# Substitutions in a minibinder against a bacterial PIN-domain protein

Target, a nucleic-acid-binding PIN-domain protein: MRRILYDTNVILDVLLERQPHFGASAAALDAVGRGSVEGYVSAHAVTTIAYLLERRLGSARSRKALADLLSKMRVAPVTDAVIRQALNSRINDFEDAVCHAAAVEADVSMIVTRNAADFSKGAVPAVLPEVFRG

Starting binder, 71 residues: EIEEFIKRLEKFKKTLEKYGSENSFSFRLGARVAKEDLKIFMKKNKKKISKKQRKKFEKFLKLLEKYEKRN

Co-folded model of the target and the binder:
């Protein structure tokens, strides 16, 4: 079964109902819901998602929404090794470099992101939600 | 503003009605967040919401609850 990492913004499109992106991001993430792929989110993305959910819903409701997401998704660790790989990465944006390094360490085969060009220097293929087939 | 919030919910409603599945993990996640967000908004704006607007929000709540539930 393929291991697919979903970047922060794709997950936020779904959780925060962000238009016009919601439809494509929801369709891509539903591969996890169907069980056709193993879905990953990086550990640093989880903290970003938690922060934004708290701002909208407050602490208790945000925790429940995050638990719902993680009921079907796995967390890609962000370790010392991941951070050091990101520091040496050719990927310009550091958050994207960390995301990619976490994907490598978790043996992820593909990254789903709205900014696929940002990952072009990385070894893990990146695709837009619109073209992802799970 | 109340009307901007209504417009955002109407866009999401259109998406749910056009593409939604009651067994979708993604639509369930989005509906749950939207429902809680709407509840908070209604509480904060209780005095500002007209009778007509409240009825519209209650319809949105029922729609969101439909997609929130698991089969």
């Amino acid at each position: 079964m393929r291991r697919i990492l979903y970047d922060t913004n794709v997950i936020l499109d779904v959780l925060l109902e962000r238009q016009p992106h919601f439809g494509a991001s929801a369709a891509a993430l539903d591969a996890v819901g169907r069980g056709s792929v193993e879905g990953y989110v990086s550990a640093h993305a989880v903290t970003t998602i938690a922060y934004l959910l708290e701002r909208r819903l407050g602490s208790a409701r945000s925790r429940k929404a995050l638990a719902d997401l993680l009921s079907k998704m796995r967390v890609a660790p962000v370790t010392d090794a991941v951070i050091r790989q990101a520091l040496n990465s050719r990927i310009n944006d550091f958050e994207d470099a960390v995301c990619h390094a976490a994907a490598v360490e978790a043996d992820v085969s593909m990254i789903v992101t709205r900014n696929a060009a940002d990952f072009s220097k990385g070894a893990v293929p990146a695709v837009l939600p619109e073209v992802f087939r799970g | 503003e109340i009307e901007e919030f209504i417009k955002r919910l109407e866009k999401f409603k259109k998406t749910l009605e056009k593409y939604g599945s009651e067994n979708s993990f993604s639509f369930r996640l989005g509906a749950r967040v939207a429902k809680e967000d709407l509840k908070i908004f209604m509480k904060k704006n209780k005095k500002k919401i007209s009778k007509k607007q409240r009825k519209k929000f209650e319809k949105f709540l029922k729609l969101l609850e439909k997609y929130e539930k698991r089969n």

The target site combined hydrophobic residues (Leu15, Phe22, Leu29, Leu53, Leu57, Leu69) with acidic ones (Glu17, Asp30, Asp68) and basic ones (Arg56, Arg61, Lys72). The binder met it mainly through helix 2, with support from helix 1.

All structures and binding changes here were computed, not observed. Each trial modified the best design so far, called the parent.

## 1. F27M, L29K, E36D

Compared with the parent, this binder showed a large loss of predicted affinity. It had no reliable pose, so its contacts were unknown. Of these helix 2 positions, Leu29 had rested on target Leu15, Asp68 and Leu69, a partly hydrophobic setting that may have suited lysine poorly.

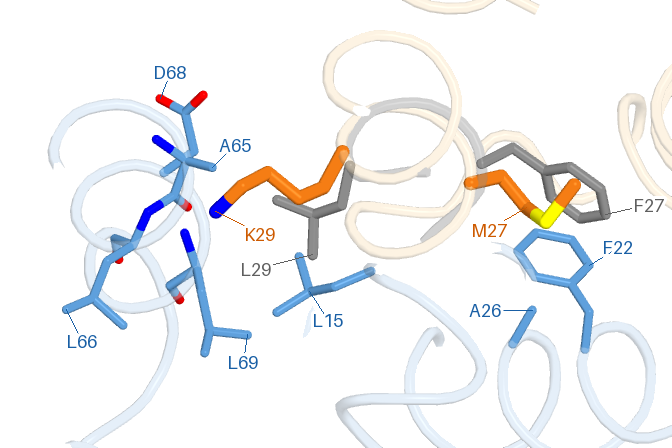
L29K and F27M laid onto the parent's pose near target Leu15, Phe22 and Leu69, with old side chains gray, new ones orange and target residues blue. In every panel, a dashed line is a polar contact in that particular model; the text follows the consensus of the predictions, so the two can differ.

## 2. F12W, S26I, A34R

This variant was predicted to be a much weaker binder than the parent. In helix 2, Ser26 had hydrogen-bonded to target Ala26 and Asp30; isoleucine, which has no hydroxyl, only packed against target Val14 and Leu29. Binder Arg34 paired with target Glu17 but approached the like-charged Arg56. In helix 1, Trp12 kept phenylalanine's contacts.

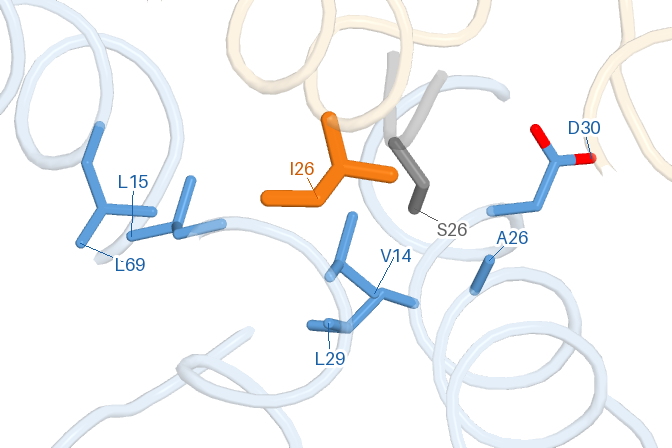
S26I beside target Val14, Ala26, Leu29 and Asp30.

## 3. F12W, L29S, R32L

These substitutions greatly weakened predicted binding. The small binder Ser29 only grazed the surface that leucine had covered. One helical turn along, Leu32 packed against target Ala65 and Asp68 but could not keep arginine's salt bridge to Asp68. Either loss may have mattered.

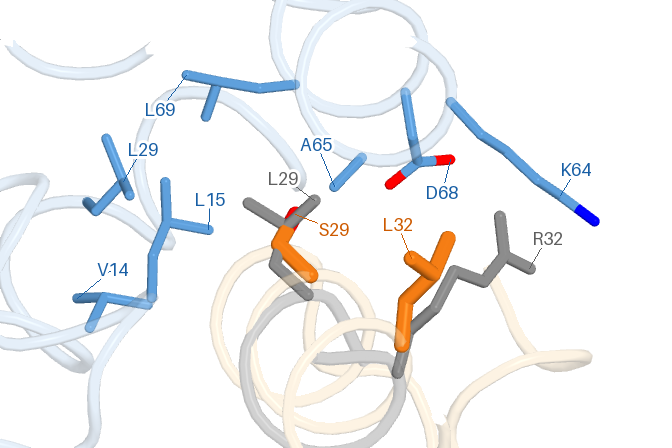
L29S and R32L near target Leu15, Ala65, Asp68 and Leu69.

## 4. L29F, D37L, I40E

The binder with these substitutions was expected to bind far less avidly than the parent, and no dependable pose emerged. Late in helix 2, Asp37 had paired with target Arg56, and Ile40 had packed on target Leu57 and Arg61. Swapping their charged and hydrophobic characters plausibly mismatched both sites.

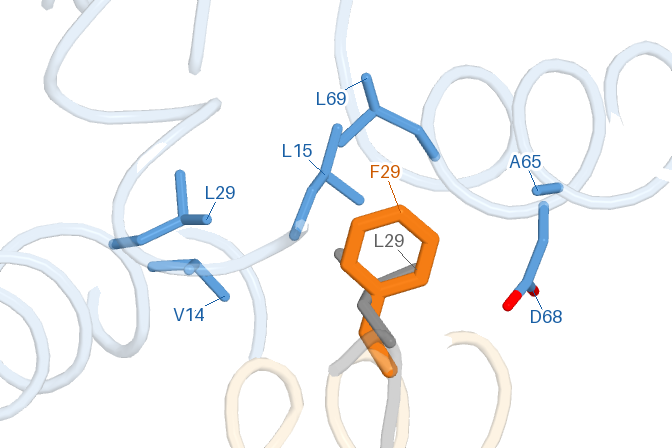
L29F near target Leu15, Asp68 and Leu69.

## 5. F25K, D37W, I40M

Relative to the parent, predicted affinity fell sharply, and the binder could not be placed with confidence. Early in helix 2, Phe25 had covered target Leu29, Gly33, Leu69 and Lys72. Lysine would bring a positive charge to that patch, while tryptophan could not replace binder Asp37's salt bridge.

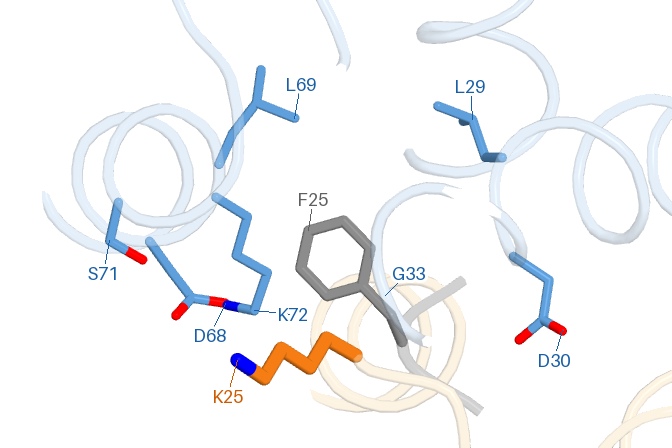
F25K near target Leu29, Gly33, Leu69 and Lys72.

## 6. N23Y, F25W, F27S

This variant was predicted to be a stronger binder than the parent. In the loop before helix 2, Asn23 had made no lasting contact, whereas tyrosine lay against target Ala26, Ala27 and Asp30. Binder Trp25 kept phenylalanine's contacts and added target Val32, while Ser27 largely let go of target Phe22. Broader aromatic packing may have outweighed that loss. All three substitutions were carried forward.

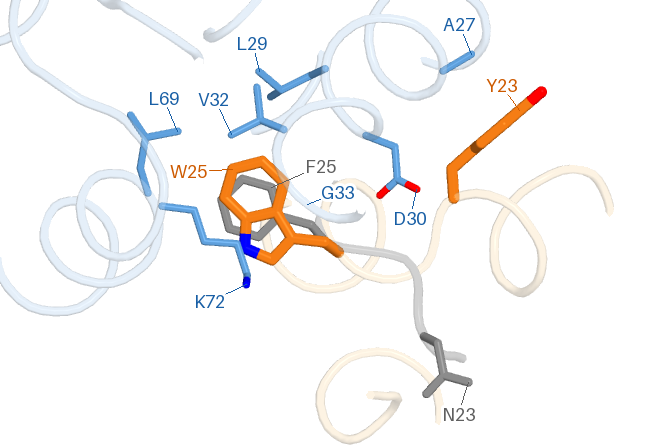
F25W and N23Y against target Ala27, Asp30, Val32 and Leu69.

## 7. R8Q, Y23S, S27L

These substitutions weakened predicted binding. In helix 1, neutral Gln8 lost arginine's salt bridge to target Glu17, and in the loop Ser23 lost tyrosine's packing. Binder Leu27 restored contact with target Phe22, apparently without compensating.

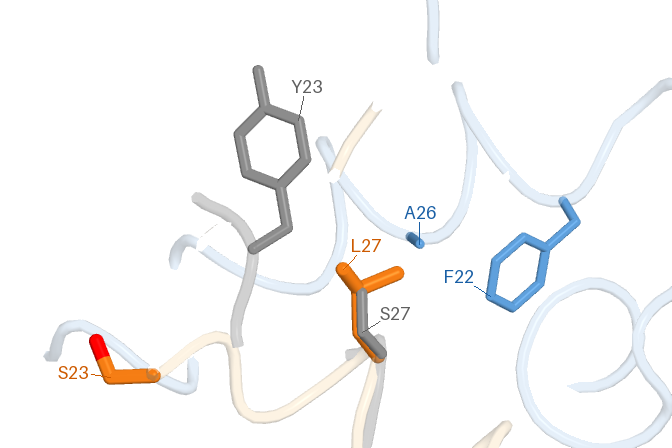
Y23S and S27L near target Phe22 and Ala26, with the parent laid onto the new pose.

## 8. K11L, F12M, G30A

This binder was expected to bind less avidly than the parent. In helix 1, Leu11 still touched target Gln19, but Met12 lost phenylalanine's contact with target Phe22. In helix 2, Ala30 packed against target Glu17 and Phe22, where glycine had left room. The binder's Arg8 salt bridge and part of its Tyr23 packing also disappeared, suggesting a shifted fit.

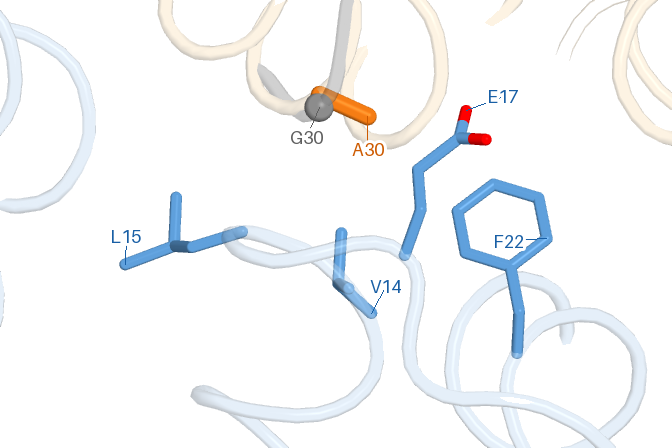
G30A beside target Val14, Leu15, Glu17 and Phe22.

## 9. W25I, I40D

Compared with the parent, this binder suffered a large loss of predicted affinity. Binder Ile25 no longer reached target Leu29, Val32 or Leu69, and Asp40 gave up isoleucine's packing on target Leu57 and Arg61. Both ends of the contacting stretch of helix 2 thus lost hydrophobic contact, a likely cause.

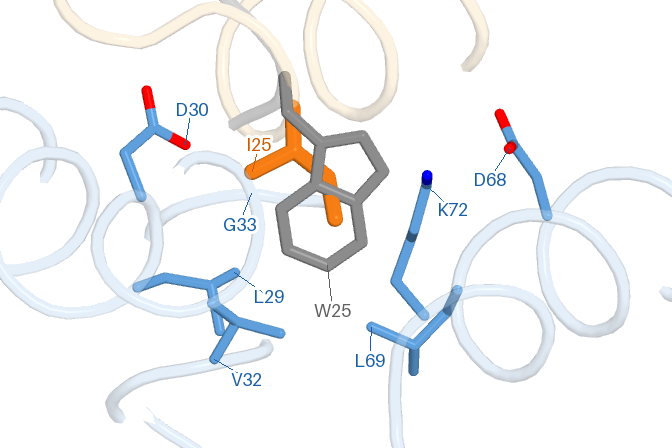
W25I near target Leu29, Val32, Gly33 and Leu69.

## 10. Y23F, L29F, D37E

This variant was predicted to be a far weaker binder than the parent. Binder Phe23 did not hold tyrosine's contacts, hinting at a role for the hydroxyl. Binder Phe29 added target Leu15, but nearby Val33 lost target Leu53, perhaps displaced by the extra bulk. Binder Glu37 preserved the salt bridge to target Arg56.

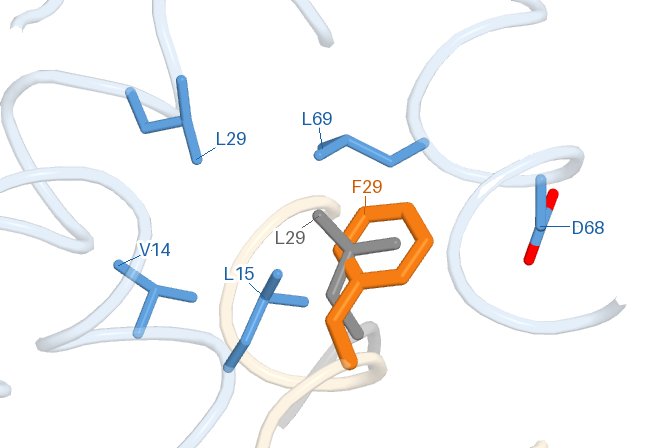
L29F beside target Leu15, Asp68 and Leu69.

## 11. S24P, K39E

These substitutions strengthened predicted binding. In helix 2, Lys39 had lacked a stable partner, whereas glutamate formed a salt bridge with target Arg61. Binder Pro24, like serine, only brushed target Asp30, though proline may have steadied the start of the helix. Binder Arg28 also gained a salt bridge to target Asp68. Both substitutions were carried forward, their separate contributions unknown.

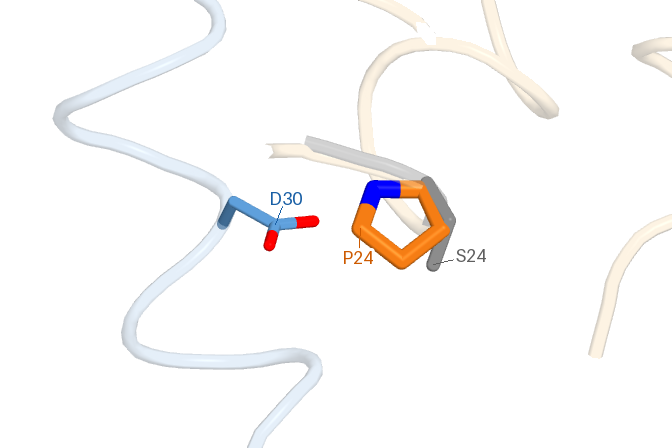
S24P near target Asp30.

## 12. K11A, E36D, K66F

This binder was expected to bind about as avidly as the parent. In helix 2, Glu36 had only packed on target Arg61; the shorter aspartate added a salt bridge and a backbone hydrogen bond. Binder position 11 still only skimmed target Gln19, and position 66, in helix 3, stayed out of contact. The parent was retained.

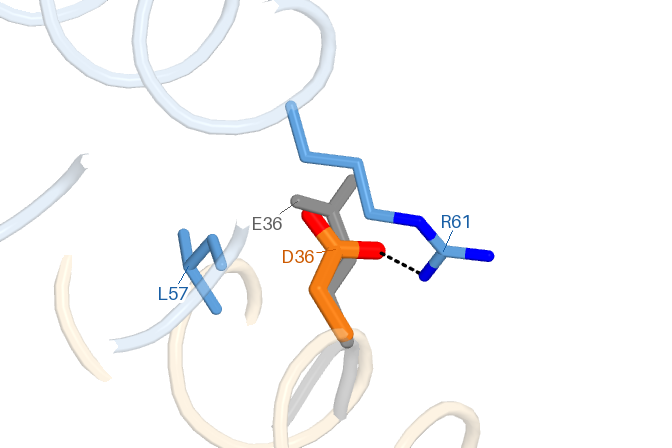
E36D beside target Leu57 and Arg61.

## 13. E22K, E36D

Relative to the parent, predicted affinity was essentially unchanged. At the end of helix 1, position 22 hardly touched target Asp30 with either charge. Binder Asp36 again paired with target Arg61, perhaps adding little because binder Glu39 already did so.

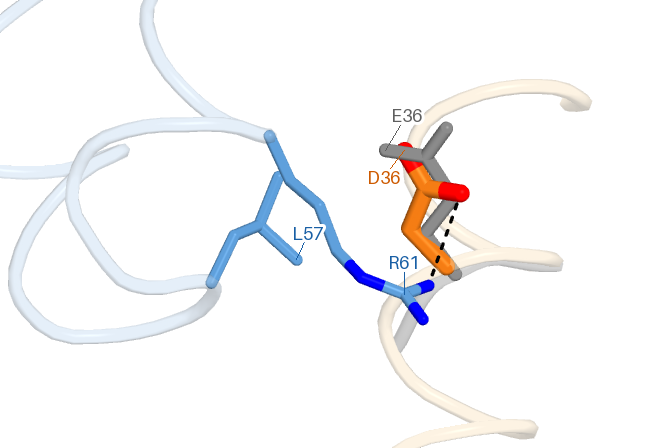
E36D next to target Leu57 and Arg61.

## 14. E36D, D37E

This variant was about equal to the parent in predicted binding. Binder Asp36 and Glu37 formed salt bridges with target Arg61 and Arg56, respectively, and both touched target Leu57. Either acid therefore seemed acceptable at these positions, making D37E an unlikely cause of the loss in trial 10.

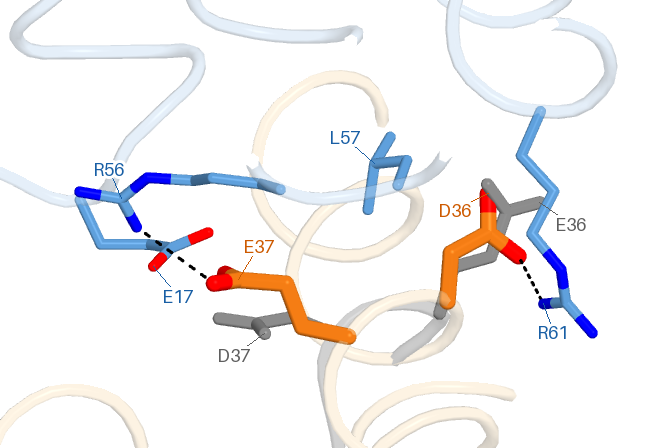
D37E and E36D near target Glu17, Arg56, Leu57 and Arg61.

## 15. R28W, G30P, V33A

These helix 2 substitutions severely weakened predicted binding. Binder Trp28 lost arginine's salt bridge to target Asp68, and Ala33 lost valine's packing on target Leu15, Leu53 and Leu57. Binder Pro30 touched target Leu15 and Glu17, but proline within a helix breaks backbone hydrogen bonding and may have distorted it.

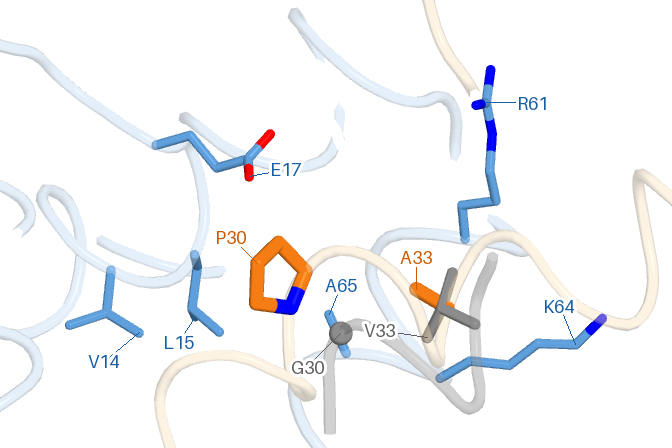
V33A and G30P near target Leu15, Glu17 and Arg61, with the parent laid onto the new pose.

## 16. Y23I, S26N, E36Q

This binder was expected to bind much less avidly than the parent, and its placement was uncertain. The substitutions removed the loop's aromatic ring and the charge at position 36. They also replaced binder Ser26, whose close fit against target Ala26 and Asp30 may not have accommodated even a polar residue of larger size.

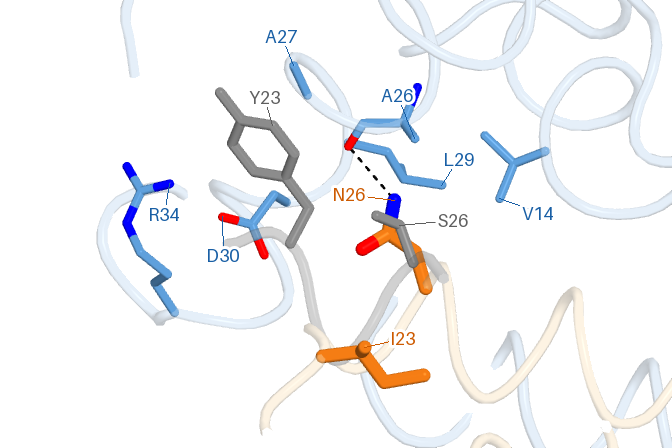
S26N and Y23I near target Ala26, Ala27 and Asp30.

## 17. R8E, V33Y

Compared with the parent, this binder showed a steep drop in predicted affinity. Binder Glu8 lost arginine's salt bridge to target Glu17 and its hydrogen bond to the target Leu16 backbone. Binder Tyr33 kept valine's partners and added target Leu16, Glu17 and Arg56. Those extra contacts either reflected crowding or failed to offset the charge reversal.

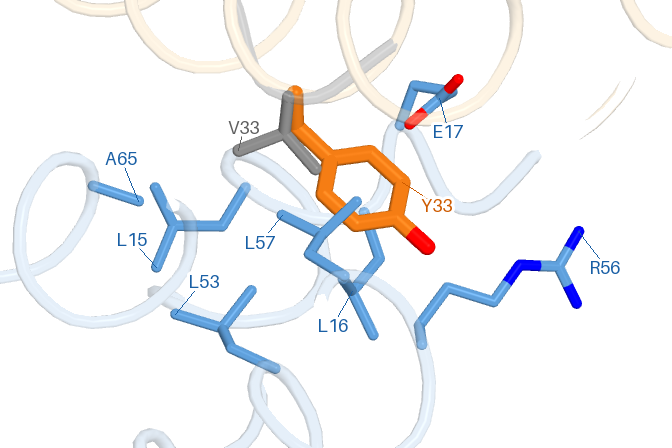
V33Y among target Leu15, Glu17, Leu53, Arg56 and Leu57.

## 18. Y23V, R28A

This variant was predicted to be a much weaker binder than the parent. Binder Val23 lost tyrosine's packing on target Ala27 and Asp30, and Ala28 could not pair with target Asp68. Binder Ser26 also lost its backbone hydrogen bond to target Asp30, suggesting that the start of helix 2 had loosened.

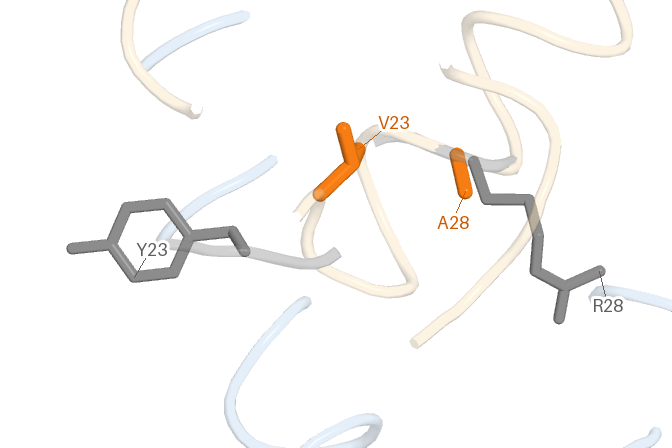
Y23V and R28A with the parent laid onto the new pose, and no target residue close enough to be drawn.

## The best design

The best design came from trial 11 and carried N23Y, S24P, F25W, F27S and K39E. It was predicted to bind better than the starting binder, with a confidently modelled interface.

Final sequence: EIEEFIKRLEKFKKTLEKYGSEYPWSSRLGARVAKEDLEIFMKKNKKKISKKQRKKFEKFLKLLEKYEKRN

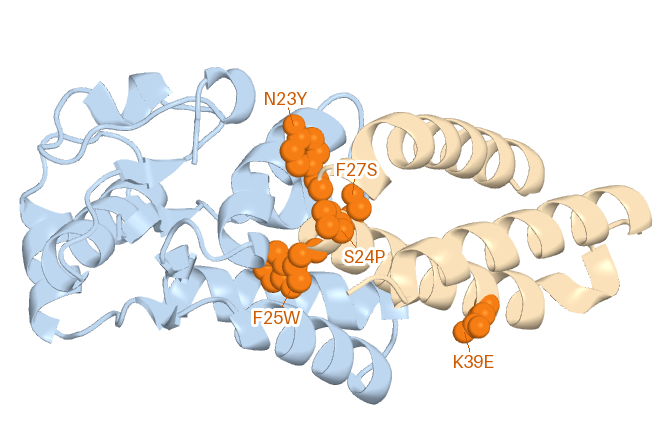
The final complex, with the target pale blue, the binder pale orange and side chains that differ from the start as orange spheres.

## What the predictions favor

Every trial combined substitutions, so these preferences are inferences.

Around target Asp30, the predictions favor binder Tyr23, a large aromatic at position 25 and a small hydrogen-bonding serine at 26. Further along helix 2, they favor the medium-sized aliphatic Leu29, Val33 and Ile40 against the target's leucines. Helix 1 contributes Phe12 and Thr15 against target Phe22.

The favored charges complement the target's: binder Arg8 facing Glu17, Arg28 and Arg32 facing Asp68, an acid at 37 facing Arg56, and Glu39 facing Arg61. Either acid appears acceptable at binder positions 36 and 37, and positions 11, 22 and 66 appear tolerant.

The predictions argue against replacing Tyr23, enlarging Ser26 or Gly30, resizing Leu29 or Val33, putting charges at hydrophobic positions, and removing the arginines that pair with the target's acids.